# Reading a minibinder interface with RimM, step by step

Our target was the ribosome maturation factor RimM from Propionimicrobium.

Target sequence: MGFEMTEVIVAKIGRAHGIRGDFFIDLRTDEPELRFKVGEKLKIQGEKIFREVTANRKQGNRLVLHLQGIDDRNLSEALTGKLLFAEVGDESPADPEEFYDRQLIGLQLLASEGENLGEITEVWHAPAQDILVAGEIAVPFVSELVERIDLGSKSAVLTDKGSQVVGR

Starting binder sequence: SDEDYTEERLKAFFLKNRDEFPDQVREMFSTLLFEPGGYEERKNGKMSSRRVELLWRFLEAYLARARAQ

Nothing here was measured in an experiment: the structures and the effects on binding were all computed predictions.

## 1. F29M

We began with F29M, in the binder's second helix, and predicted binding was about the same as for the starting design. The phenylalanine had only grazed target P140, and the methionine found no lasting partner, so there was probably little to lose. We kept the starting design.

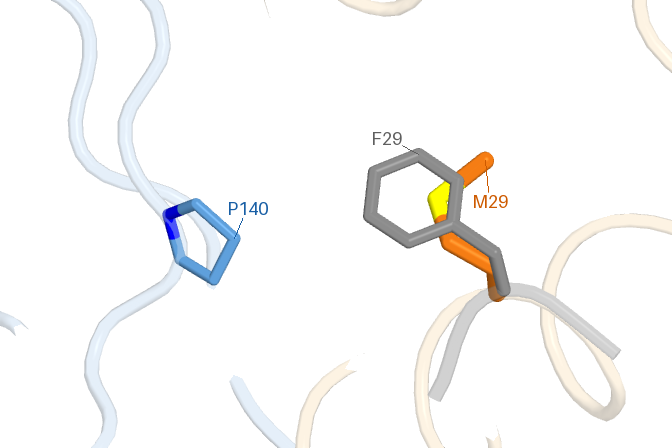
The binder's F29M replacement is shown with target P140, with the old side chain in gray, the new one in orange and the target residue in blue. Dashes in these pictures mark polar contacts in a single prediction; the text counts only contacts that most of the models share.

## 2. G37M

G37M, in a binder loop, came out level in the prediction. Glycine and methionine alike just brushed target P127, so the added side chain brought no real packing. Elsewhere, binder E53 came close to target E136, a meeting of like charges. The replacement was not kept.

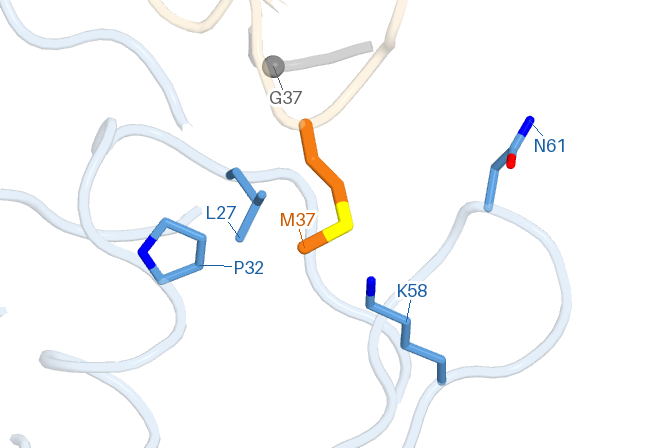
Here is G37M, the old binder laid onto the new pose, with target L27, P32, K58 and N61.

## 3. R51L

In the binder's third helix, R51L was predicted to weaken binding. The arginine had rested against target W124, and with leucine the binder could not be placed reliably. You might expect leucine to suit an aromatic neighbour, but perhaps this position needed a longer reach or a polar tip.

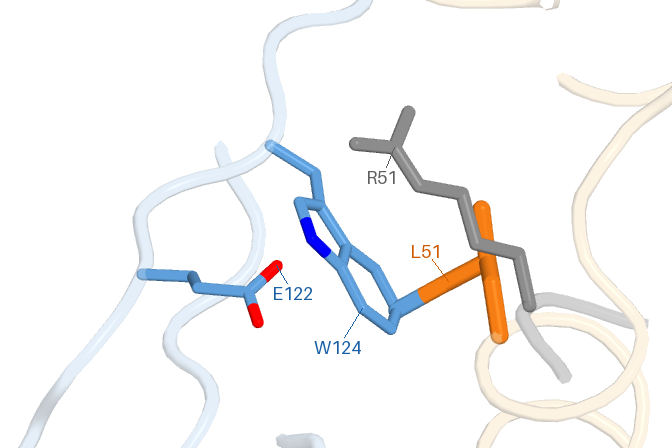
R51L appears with target E122 and W124.

## 4. E41Q+R50K

The pair E41Q+R50K came out behind the starting design in the prediction. Binder E41, in a loop, had made no stable contact, while R50, in the third helix, had formed a salt bridge with target E122. The variant had no dependable binding geometry. Lysine keeps the charge but offers less reach and hydrogen bonding than arginine, although we could not assign the loss to either replacement alone.

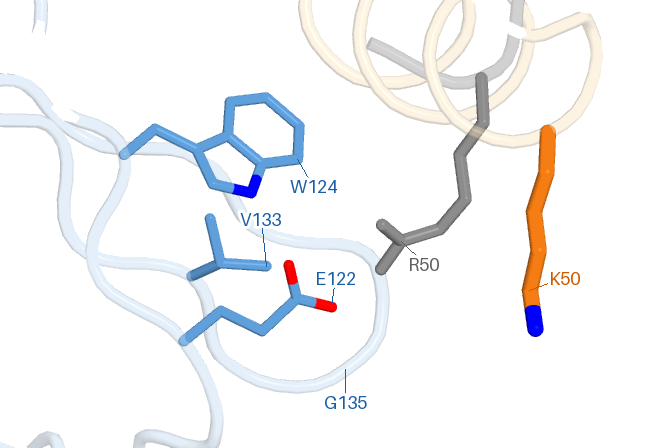
R50K is shown among target E122, W124, V133 and G135.

## 5. R51D

With R51D, the binder was predicted to bind more weakly, and its position on the target became uncertain. Aspartate lacks the long chain that arginine had laid against target W124, and its negative charge may have been unwelcome near target E122. The starting design remained the best design so far.

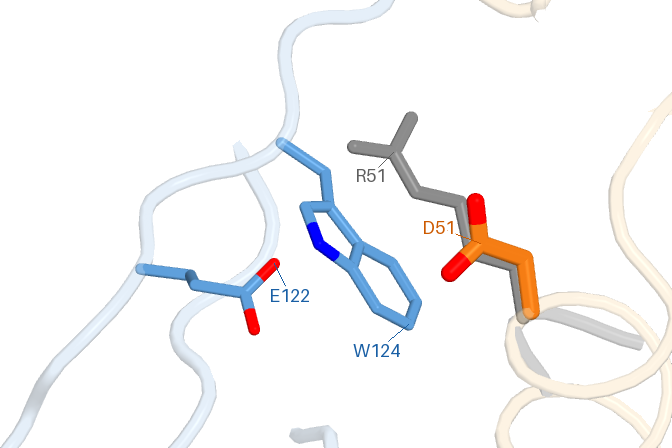
R51D, laid onto the earlier design's pose, is shown with target E122 and W124.

## 6. R65V

R65V, near the end of the binder's third helix, was predicted to strengthen binding greatly. Arginine had packed against target Q164 and V165 and made a hydrogen bond to Q164. Valine gave up that bond, kept the packing and also met target R168, as did binder A61.

Why would that trade pay? Plausibly, a compact, uncharged side chain let target R168 approach where another arginine had repelled it. We carried R65V forward.

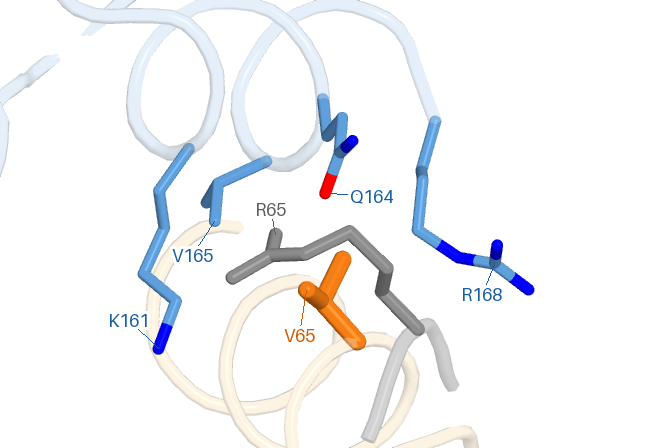
R65V is drawn with target K161, Q164, V165 and R168.

## 7. G38I+A64W

Added to the R65V design, G38I+A64W left predicted binding essentially unchanged. In the binder's loop, G38 had skimmed target A126 and P127, and isoleucine skimmed only P127. In its third helix, W64 lay against target R168, just as alanine had. The extra bulk found no new partners, and neither replacement was kept.

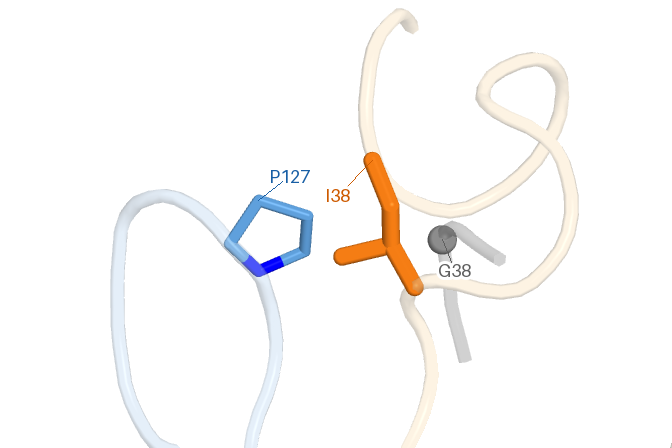
This view shows G38I and target P127.

## 8. Y39I+A64Q

The predicted effect of Y39I+A64Q was neutral. At binder loop position 39, isoleucine took over tyrosine's packing against target W124, suggesting that this contact did not require a ring. At binder position 64, glutamine made only glancing contact with target R168, where alanine had packed. We stayed with R65V alone.

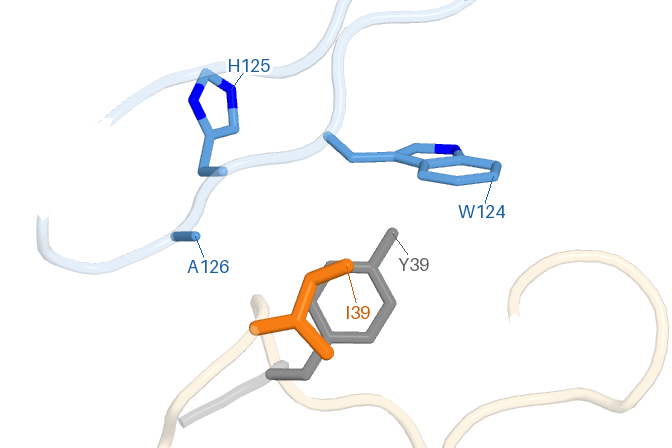
Y39I appears with target W124, H125 and A126.

## 9. Y62W

Y62W, in the binder's third helix, underperformed the best design so far in silico. Tyrosine had hydrogen-bonded to target E144 and packed against E144 and V165. Tryptophan sat against target L145 and V165 without that bond, and binder A61 lost target R168. The larger ring apparently fitted this partly charged patch less well.

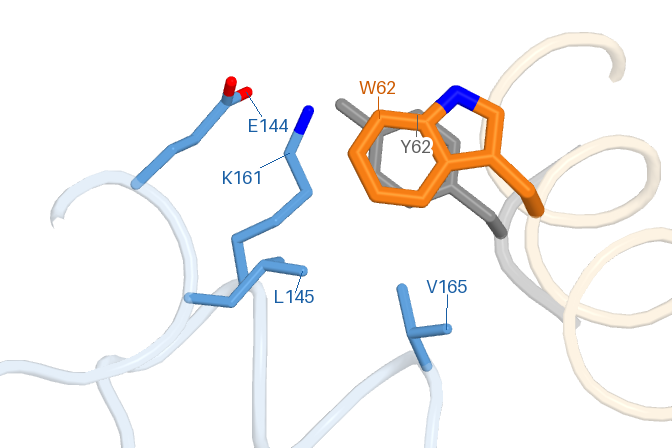
Y62W is shown among target E144, L145, K161 and V165.

## 10. F58Y

F58Y, one helical turn away, came out far behind in the prediction. Phenylalanine had nestled against target P140, L145 and V165, and with tyrosine no trustworthy arrangement of the complex emerged. Notice that the whole difference was a hydroxyl group. A likely reading is that this hydrophobic site had no room or hydrogen-bonding partner for it.

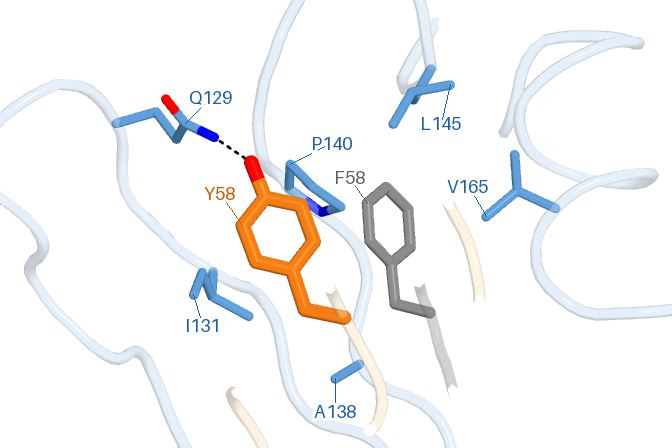
F58Y is drawn with target Q129, I131, A138, P140, L145 and V165.

## 11. Y39L+R50M

For Y39L+R50M, the predicted effect was negative. Binder Y39 had packed against target W124, whereas leucine only brushed W124, H125 and A126. At binder position 50, methionine exchanged the salt bridge with target E122 for packing against W124.

Binder E40 and L54 picked up target H125 and A138, respectively, while binder A61 lost target R168. Either the looser loop or the missing salt bridge could have outweighed the gains, and the pair was dropped.

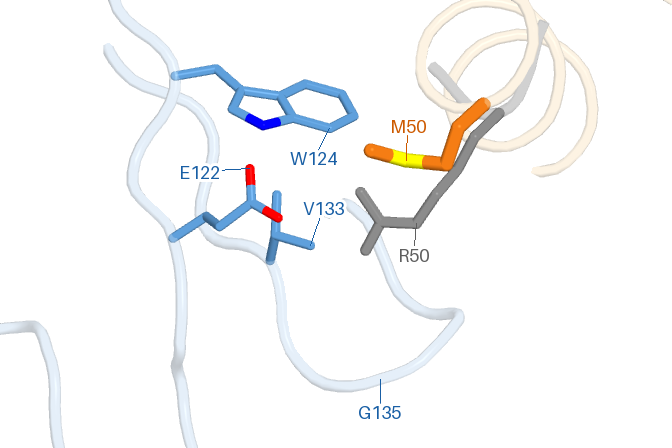
Here is R50M with target E122, W124, V133 and G135.

## 12. R51Q

With R51Q, the binder was predicted to bind much more tightly. In the best design so far, R51 had packed against target W124 and formed a salt bridge with target E122. Glutamine kept only the packing. Meanwhile, binder E40 settled against target H125 and A126 and made a backbone-to-backbone hydrogen bond with H125, although binder A61 lost target R168.

Recall that leucine and aspartate had both fallen behind here, albeit before R65V. A neutral, polar side chain may have covered target W124 while letting the binder's loop draw closer. We carried R51Q+R65V forward.

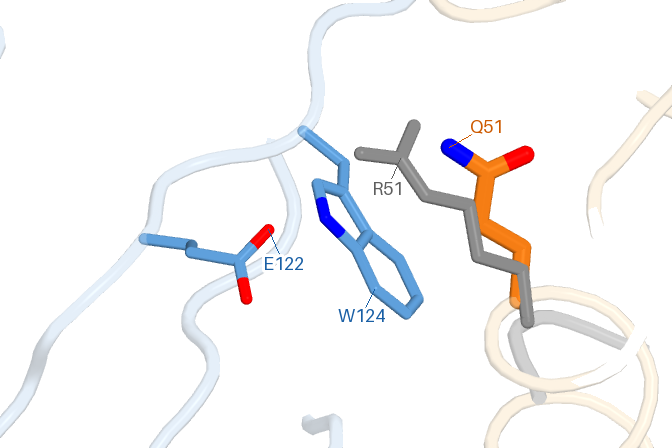
R51Q appears with target E122 and W124.

## 13. Y62D

Y62D made no appreciable difference to predicted binding. Tyrosine had been hydrogen-bonded to target E144 and packed against E144, K161 and V165. Aspartate swapped all of that for a salt bridge with target K161, and binder A64 and V65 lost target R168. The new charge pair may have offset the losses, but we kept the tyrosine.

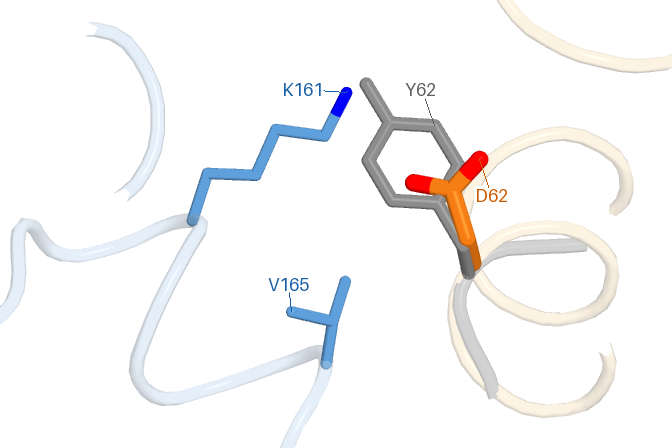
Y62D is shown with target K161 and V165, the old binder laid onto the new pose.

## 14. Y62K

At the same position, Y62K was predicted to weaken binding sharply. Tyrosine's ring and hydroxyl were gone, and the binder had no well-defined placement. Lysine could in principle have paired with target E144, but the contrast with aspartate suggested that repulsion from target K161 mattered more.

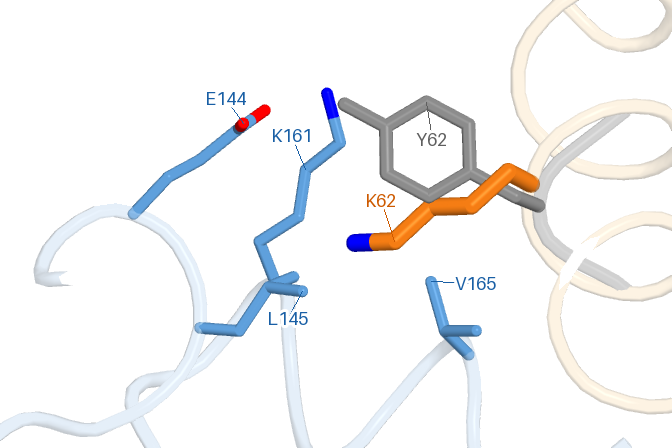
Y62K, laid onto the earlier design's pose, appears with target E144, L145, K161 and V165.

## 15. P22S+M28V

P22S+M28V outperformed the best design so far in silico. Binder P22, in a loop, had no persistent partner, whereas serine hydrogen-bonded to target E144. In the binder's second helix, V28 kept methionine's packing against target Q129 and P140 but let go of V142. Binder Q24 now lay against that valine and hydrogen-bonded to target S143 and the backbone of E144.

A more flexible loop, a smaller side chain or both may have let this polar network form, and the step did not separate them. Both replacements were carried forward with R51Q+R65V.

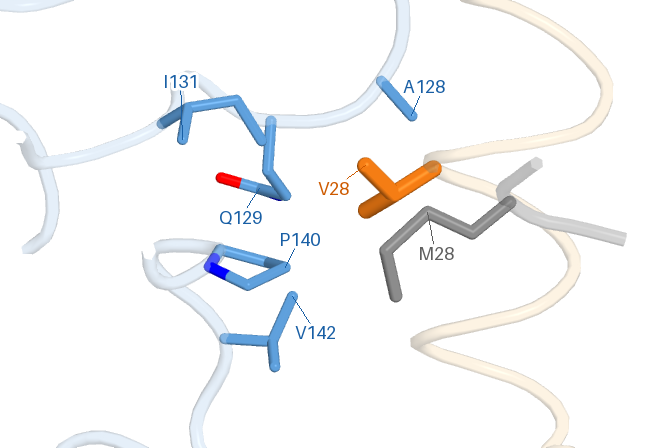
M28V is drawn with target A128, Q129, I131, P140 and V142.

## 16. E35W

E35W, in a binder loop, came out behind in the prediction. Tryptophan packed against target P127, as glutamate had. Binder V28 gained target I131, and binder T31 bonded to the backbone of target A128. However, binder L32 lost I131, and binder E41 lost its hydrogen bond to target H125. The bulky ring may have shifted the loop at a net cost, and it was not kept.

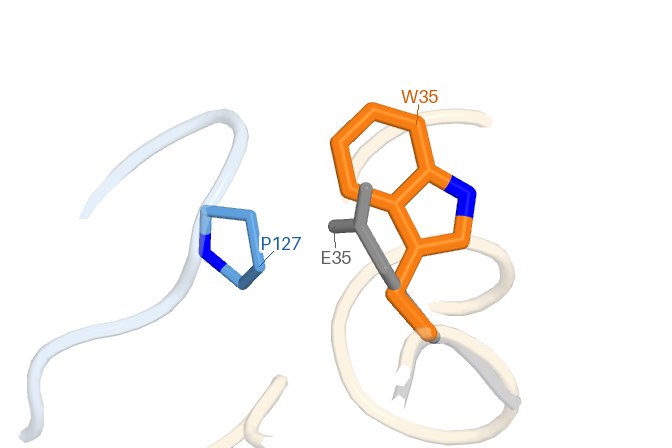
This view shows E35W and target P127.

## 17. L32P

L32P, in the binder's second helix, underperformed in silico. Leucine had rested against target A126 and I131, while proline met P127 instead. Binder T31 and E35 both lost target P127, and the backbone bond between binder E40 and target H125 disappeared. Proline cannot donate a helical hydrogen bond, so it probably disturbed both the helix and the following loop.

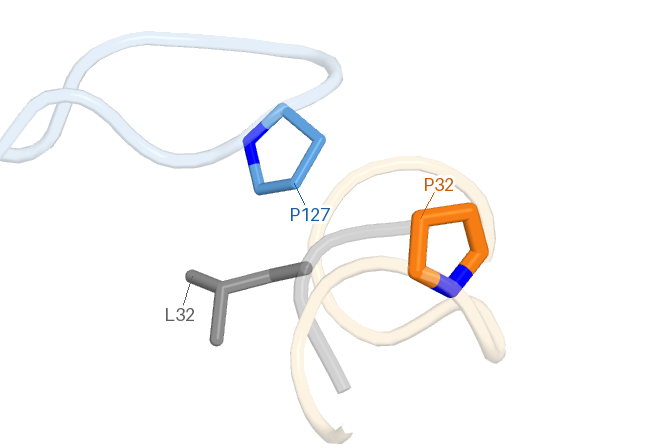
L32P is shown with target P127, the old binder laid onto the new pose.

## 18. Q24K

Q24K, in the same helix, was on a par with the best design so far in the prediction. Glutamine had packed against target V142 and hydrogen-bonded to S143 and the E144 backbone, yet lysine held no steady contact. Binder V28 and V65 also lost target P140 and K161, respectively.

In exchange, binder A61 met target R168, and binder Y62 hydrogen-bonded to target K161. Those gains may have compensated, though the contacts did not fully explain the tie. We kept the glutamine.

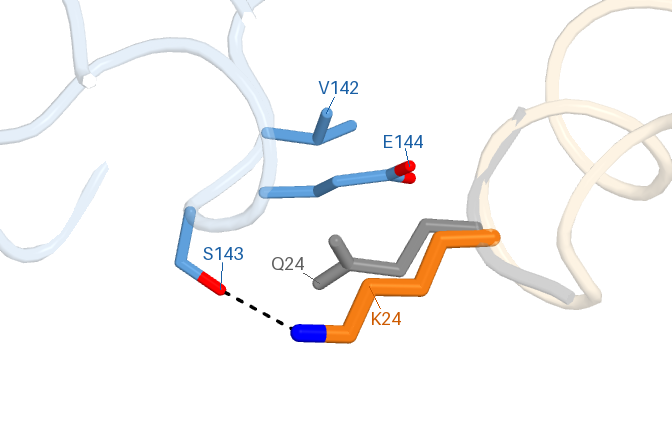
Q24K appears with target V142, S143 and E144.

## The resulting design and what the predictions favored

The best design overall carried P22S+M28V+R51Q+R65V. It was predicted to bind far more tightly than the starting design, and its interface was modelled with confidence.

Final binder sequence: SDEDYTEERLKAFFLKNRDEFSDQVREVFSTLLFEPGGYEERKNGKMSSRQVELLWRFLEAYLAVARAQ

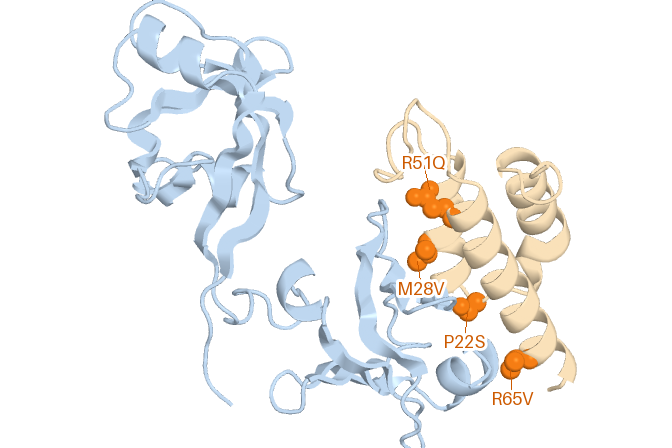
The whole final complex is shown with the target in pale blue, the binder in pale orange and the side chains that differ from the start as orange spheres.

So what did RimM want from a binder? The predictions favored a hydrophobic centre, with binder F58 against target V139, P140, L145 and V165, and binder Y39, Q51, L54 and L55 around target W124. The largest gains came from exchanging arginines for particular neutral residues: a polar glutamine at binder position 51, and a compact valine at 65, near target K161, Q164 and V165.

Alongside that centre, the favored design set binder V28 against target Q129 and P140, and binder L32 against target A126 and I131. Polar contacts lined the edges. Binder S22 and Y62 bonded to target E144, binder E40 and E41 to target H125, and binder R57 paired with target E136. Binder position 62 accepted aspartate as well as tyrosine, and position 24 tolerated lysine despite glutamine's hydrogen bonds.

On the binder, extra bulk at 37, or at 38 and 64 together, brought no predicted benefit, and both pairs that replaced R50 fell behind, though neither isolated it. Above all, the predictions favored avoiding proline at 32, tryptophan at 35 or 62, leucine or aspartate at 51 and, most strongly, tyrosine at 58 or lysine at 62.